Mutational analysis of a minibinder against a MoaB/Mog domain protein

The target is a MoaB/Mog domain-containing protein from Collinsella.

Target sequence: MDISFAVITCSDTRDLTRDEAGAALKRLVLEAGWSVASHVVVKDEQEQIALAIVDACDQVDADIVITCGGTGLSLRDVTPEATRSVCDRDVPGIAEAMRAYSMTKTRRAMLSRAVCMQRGRHLVINFPGSTKAALECWEGISDQLEHACKMTAGCGH

Starting binder sequence: SEDEELEAGIEKFKAAFEEFRAQAEAEGRDADEERTRFFEQFEEAMTEEEREVFREAAEARERRQRQ

Modelled complex:
């Protein structure tokens, strides 16, 4: 099945031309045989992130929305809070699996506040902002994404 | 209610973004760059008061979901 992704980079410092992690995630999506419907960069501001998620779900209509950045302990790191403010249902197992897999690479993974939630049929997944960490998170959960989308297609009525 | 305020803010955002995007499309600009540019100009798309109302409603919903 084709799966469409939206990528939202949450960063005070990156822009579209300097988003190595976002570009790497887009490449992995395409290598899996899936499509990328949009890629944006927003500041680490809760309102911007929340509205970018809404745009990706409601207007871009992507199947999966990946945020990139804003999941650490800095007071500027607000991506989990933004995600919760505009999503409906928690999907704790995906975020738990990402942290568990990342713990095999670095114990710093325990400091991640990343969440995964649903907004209607759309799956929203928080990824870390560094390229290496983001690629490792993808490796940890990408084999479940097609099945997750099949399940949401059956529930989207 | 807080949910009604959140949805009203979302609808206002969508209307403002739709107008912004339509102009960018007419000028042949890249959609990803235009979406990013719109979010950078977020203050100009909504008043500070409108953004504050949306933020407070979003934070209230977030707190409810954590409980």
């Amino acid at each position: 099945m084709d799966i469409s992704f939206a990528v939202i980079t949450c960063s005070d410092t990156r822009d579209l031309t300097r988003d190595e992690a976002g570009a790497a995630l887009k490449r992995l999506v395409l290598e899996a045989g899936w499509s990328v419907a949009s890629h944006v960069v927003v500041k680490d501001e809760q309102e911007q992130i929340a509205l970018a998620i809404v745009d990706a779900c409601d207007q871009v209509d992507a199947d999966i929305v990946i945020t990139c950045g804003g999941t650490g302990l800095s007071l500027r790191d607000v991506t989990p809070e933004a995600t919760r403010s505009v999503c409906d249902r928690d999907v704790p197992g995906i975020a738990e699996a990402m942290r568990a897999y990342s713990m095999t690479k670095t114990r710093r993974a325990m400091l991640s506040r990343a969440v995964c939630m649903q907004r209607g049929r759309h799956l929203v997944i928080n990824f870390p902002g560094s390229t290496k960490a983001a690629l490792e998170c993808w490796e940890g959960i990408s084999d479940q994404l097609e099945h997750a989308c099949k399940m949401t297609a059956g529930c989207g009525h | 209610s807080e949910d009604e305020e959140l949805e009203a803010g979302i609808e206002k955002f969508k209307a403002a973004f739709e107008e912004f995007r339509a102009q960018a499309e007419a000028e042949g600009r890249d959609a990803d760059e235009e979406r990013t540019r719109f979010f950078e100009q977020f203050e100009e798309a909504m008043t500070e008061e409108e953004r504050e109302v949306f933020r407070e409603a979003a934070e209230a919903r977030e707190r409810r979901q954590r409980q």

All structures and binding outcomes described here are computational predictions, and none comes from an experiment.

1. F13R, in binder helix 1, is predicted to be strongly deleterious relative to the starting design, which is the first reference. F13 lies against target L51 and D55, whereas the mutant cannot be placed on the target with confidence. Arginine could in principle pair with D55, but covering the nonpolar L51 appears to matter more.

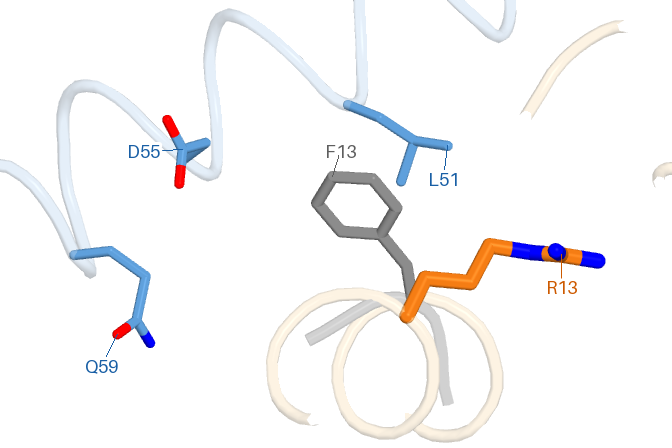
F13R beside target L51, D55 and Q59, with the old side chain in gray, the new one in orange and target residues in blue. These views use one predicted model apiece and draw its polar contacts as dashes; a bond that most other predictions lack is treated as absent in the text.

2. With F54Y, in helix 3, predicted affinity decreases sharply. Binder F54 rests on target E47 and L51, and adding a single hydroxyl leaves no reliable model of the complex. The site may lack the room or the hydrogen-bond partner that this group needs. The reference is unchanged.

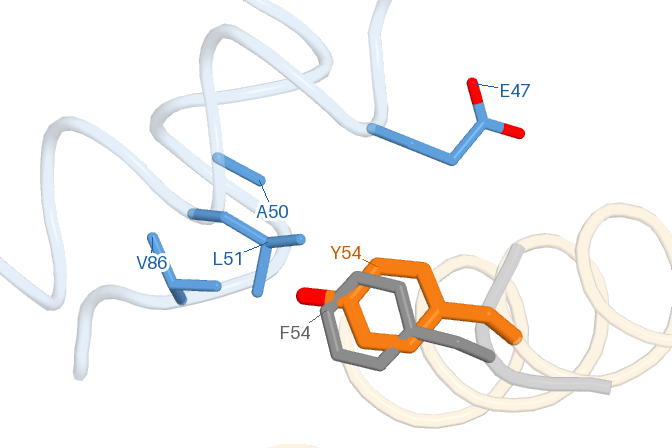
F54Y with target E47, A50, L51 and V86.

3. The combination I10L+F13I+F42W, spanning helices 1 and 2, is predicted to be neutral. Binder L10 still meets target V54, W42 preserves the contacts with target E47 and L51, and I13 keeps target L51 but loses D55. Among other shifts, binder E7 gains a salt bridge to target R119. The nonpolar surface seems to stay covered, although opposing effects could be cancelling. None of the three is retained.

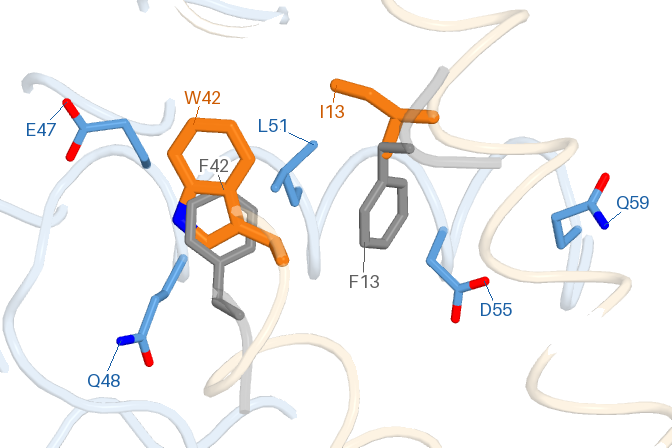
F42W and F13I near target E47, Q48, L51, D55 and Q59.

4. F13V is predicted to be deleterious and is set aside. The contacts of binder F13 with target L51 and D55 give way to an uncertain binding mode. Valine is hydrophobic, but it is probably too short to replace the ring, and its β-branched shape is less favorable in a helix.

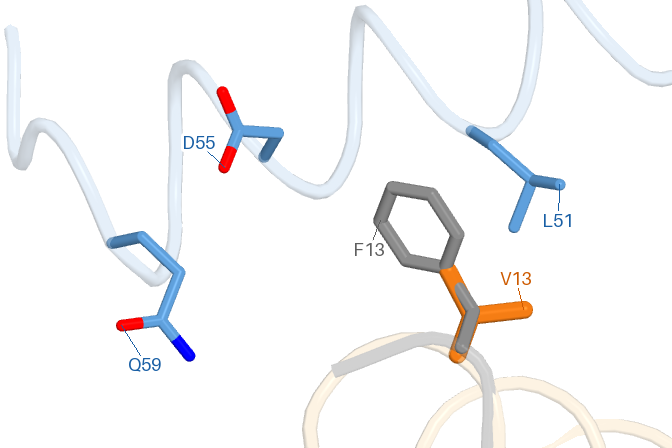
F13V with target L51, D55 and Q59.

5. F13W leaves predicted affinity essentially unchanged. The indole touches target L51 and D55 as the phenyl ring does, while elsewhere the binder gains contacts in helix 3 and loses some in helices 1 and 2. A larger aromatic group thus appears to fit without offering an advantage, and the reference keeps F13.

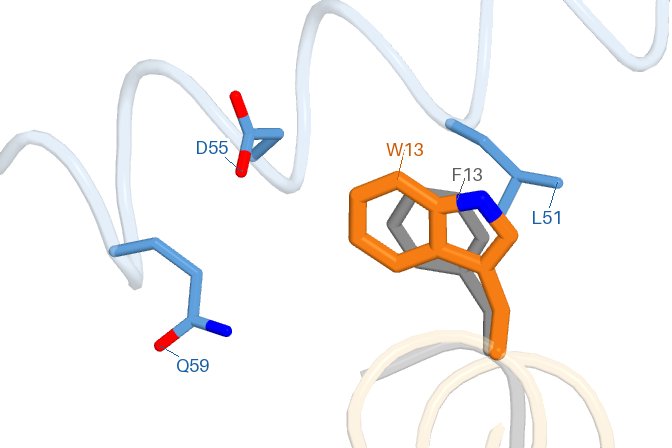
F13W with target L51, D55 and Q59.

6. Predicted affinity decreases with I10Y, in helix 1. Binder I10 sits against target V54, but the tyrosine variant has no dependable bound structure. Since leucine is tolerated within the combination of round 3, this position plausibly prefers a medium aliphatic side chain to a long ring with a polar tip. I10 stays.

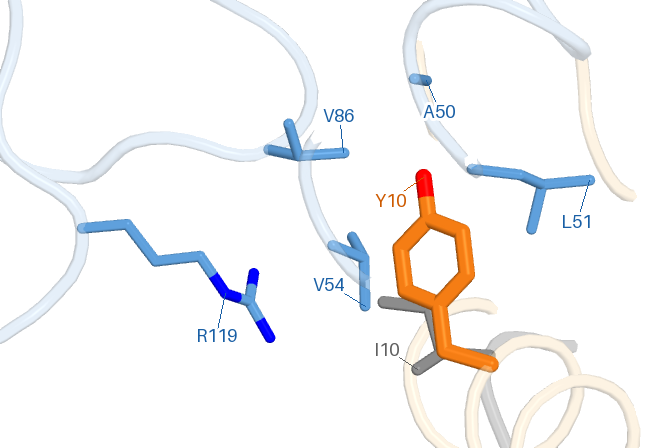
I10Y among target A50, L51, V54, V86 and R119.

7. F13I+F54W+E59D is predicted to be deleterious and is not adopted. In the reference, binder F13 and F54 both contact target L51, while E59 in helix 3 only grazes target Q46. The mutant complex is too uncertain for its contacts to be read. Crowding by W54 would agree with round 2, but the effect cannot be assigned to any one mutation.

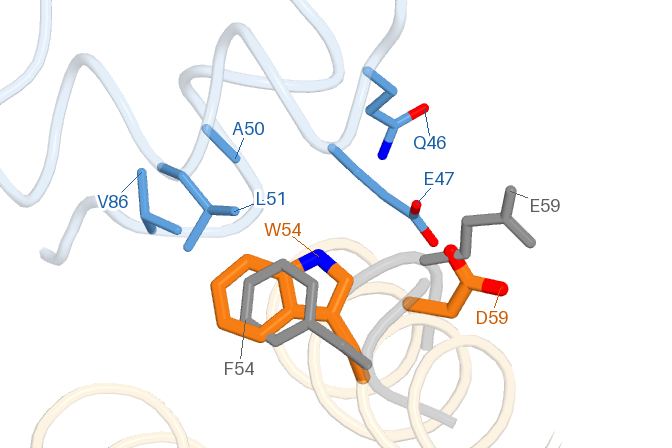
F54W and E59D near target Q46, E47, A50, L51 and V86.

8. F13A produces a large decrease in predicted affinity and is discarded. The ring that covers target L51 and D55 is removed, and no well-defined complex remains. Alanine fares worse than valine, while tryptophan is neutral, which suggests that binder position 13 needs substantial nonpolar bulk.

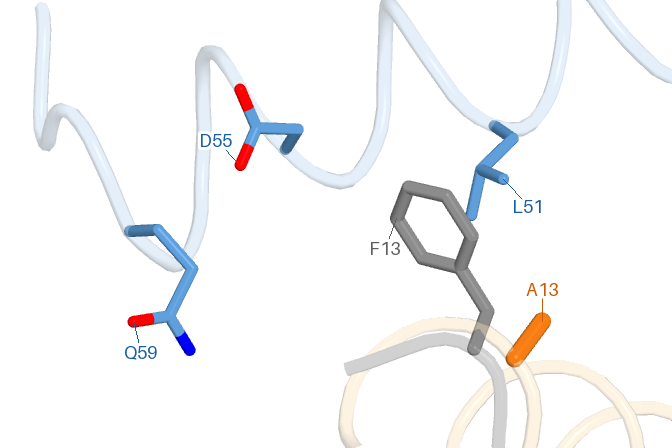
F13A with target L51, D55 and Q59.

9. A58L, in helix 3, is predicted to be beneficial. Binder A58 scarcely reaches target S85, whereas leucine fits against target E47, A50 and S85, probably filling space that the methyl group leaves empty. Further along the helix, R61 gains a contact with target S85 and E62 a salt bridge to target R84. Binder F17 and T36 lose contact with target D55 and L16, respectively. This design becomes the reference.

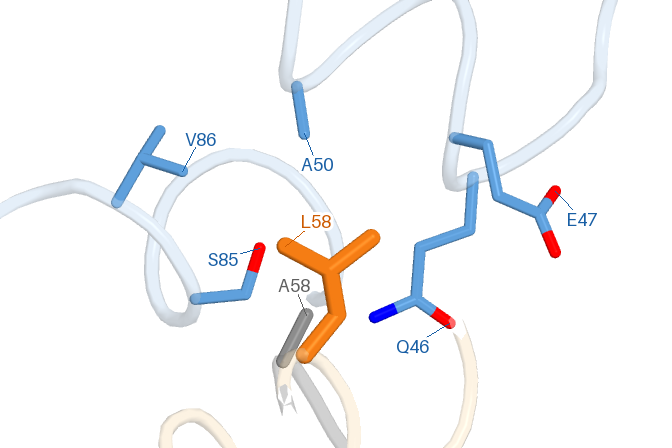
A58L with target Q46, E47, A50, S85 and V86.

10. With R55V+L58S+E62K, all in helix 3, predicted affinity decreases steeply, so the reference stands. The mutations remove the side chains that form salt bridges from binder R55 to target E47 and from binder E62 to target R84, and they replace the newly fitted leucine with a small polar residue. No trustworthy arrangement of the two chains results. Any of these losses could contribute, and the round does not separate them.

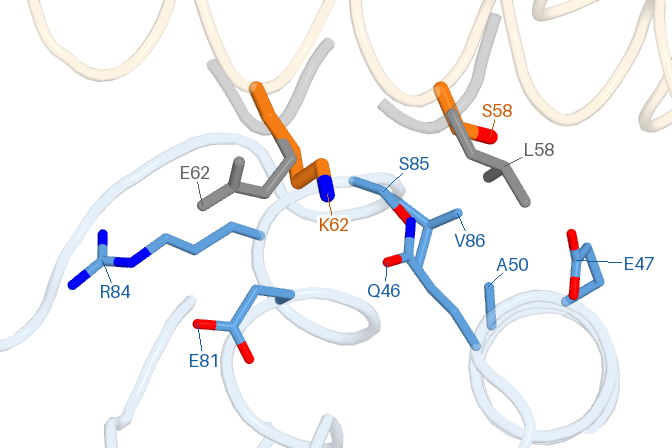
E62K and L58S near target Q46, E47, A50, E81, R84, S85 and V86.

11. E43Y, in helix 2, is predicted to be strongly beneficial. Binder E43 forms a hydrogen bond with target Q48, whereas tyrosine lies against that residue. The gain may reflect the broader contact surface, the removal of a negative charge near target E45 and E47, or both. Binder F17 also reaches target Q59 and R35 reaches target V60, while binder D32 releases target S38 and H39. Y43 joins L58 in the reference.

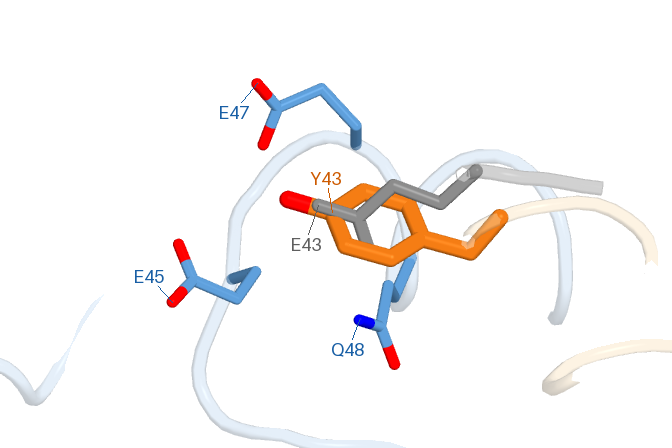
E43Y beside target E45, E47 and Q48.

12. F17L, in helix 1, decreases predicted affinity and is not kept. The phenylalanine contacts target Q59, but leucine meets target D55 instead. Binder K14 also loses target Q59 and R35 loses target V60, despite new contacts made by binder T36 and Y43. A large ring at position 17 may be needed to support this edge of the interface.

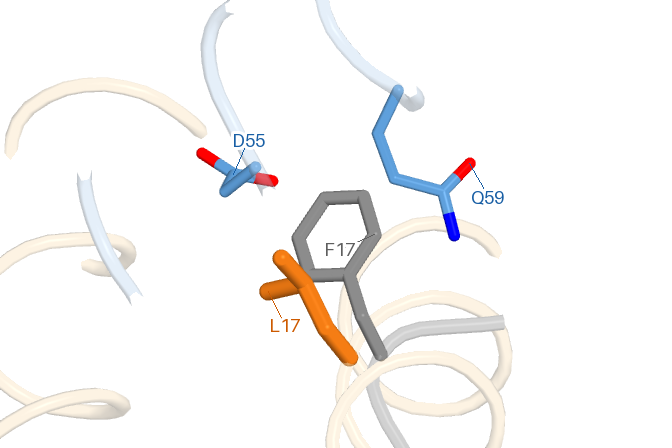
F17L with target D55 and Q59.

13. E11Q, in helix 1, is predicted to be neutral. Neither side chain makes a persistent contact with the target, which probably explains why the charge matters little. Binder Y43 picks up a contact with target E47 to no evident effect, and the reference keeps E11.

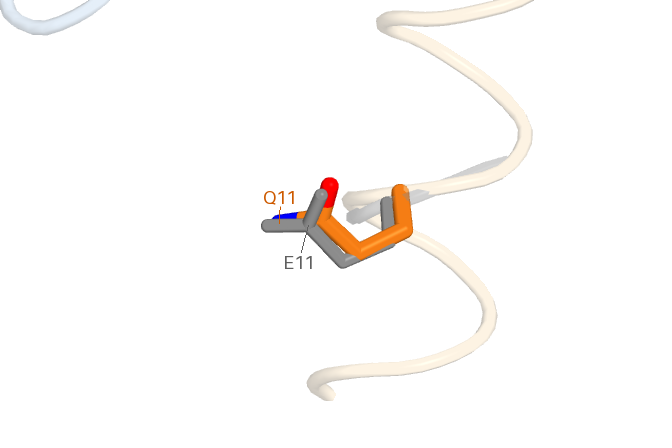
E11Q, with no target residue close enough to be drawn.

14. Predicted affinity holds steady with F54L. Leucine preserves the contacts with target E47 and L51, while binder Y43 gains a hydrogen bond to target E47 and R61 gains one to the backbone of target S85. Taken with round 2, this suggests that position 54 requires a nonpolar side chain of suitable size, which need not be aromatic. The reference retains F54.

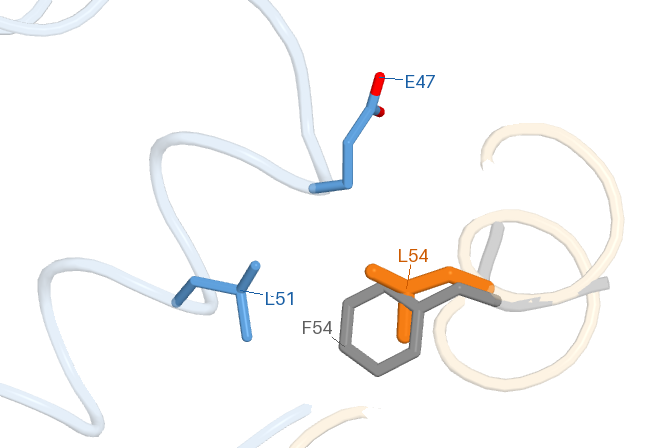
F54L against target E47 and L51.

15. Predicted affinity increases with F17W+F39H+Y43M, across helices 1 and 2. Binder W17 maintains the contact with target Q59. H39 gives up target V40 but still touches V42, A52 and D55, and adds a hydrogen bond to D55 that phenylalanine cannot make. M43 lies along both E47 and Q48 of the target. Histidine plausibly suits a site where nonpolar residues adjoin a carboxylate, but no mutation is tested alone, so the benefit belongs to the set. All three enter the reference.

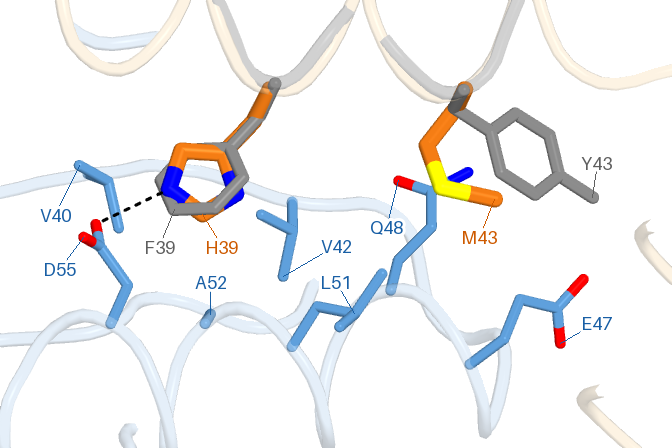
F39H and Y43M among target V40, V42, E47, Q48, L51, A52 and D55.

16. E11Q, now made in the updated reference, is again predicted to be neutral. Binder position 11 has no stable target contact before or after the mutation, in keeping with a location outside the interface. The mutation is not carried forward.

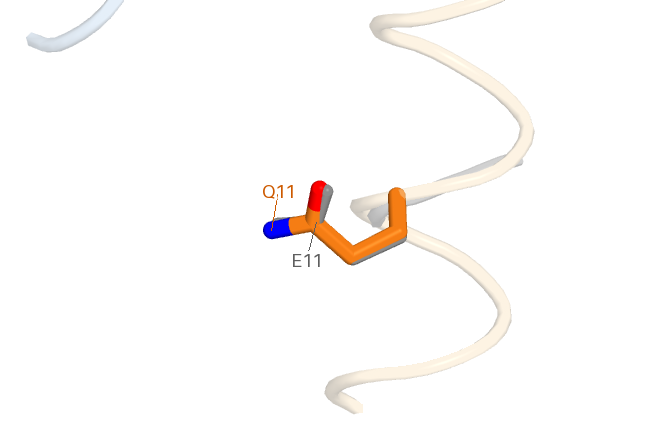
E11Q in the updated reference, with no target residue near enough to be shown.

The best design overall is that of round 15. It differs from the start by F17W+F39H+E43M+A58L, has a much higher predicted affinity, and forms a confidently modelled interface.

Final binder sequence: SEDEELEAGIEKFKAAWEEFRAQAEAEGRDADEERTRFHEQFMEAMTEEEREVFREALEARERRQRQ

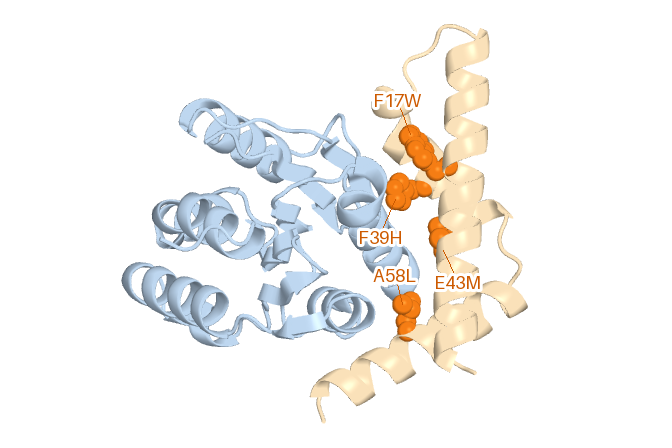
The final complex, with the target in pale blue, the binder in pale orange and the side chains that differ from the start as orange spheres.

The predictions favor a binder that surrounds target L51 and the nearby V54 with nonpolar side chains from positions 10, 13, 42 and 54. Position 13 does well with phenylalanine or tryptophan, and position 54 with phenylalanine or leucine. Position 10 suits a medium aliphatic residue and position 42 an aromatic one, although the tolerated alternatives there are seen only in combination.

Around this core, the models favor leucine at binder position 58, between target E47, A50 and S85, and a sizeable uncharged residue such as tyrosine or methionine at 43, beside target Q48. They also favor an aromatic ring at 17, against target Q59. Histidine at 39, hydrogen-bonded to target D55, is favored in the company of W17 and M43. The largely acidic target surface is matched by basic binder residues: in the final model K14 pairs with target D58, R35 with D55, R51 with E45 and E47, R55 with E47, and R61 with D88, although none of these salt bridges is tested individually.

The predictions argue against a small residue or arginine at binder position 13, tyrosine at 10 or 54, leucine at 17 and glutamate at 43. They also disfavor stripping helix 3 of its salt bridges at 55 and 62 together with L58.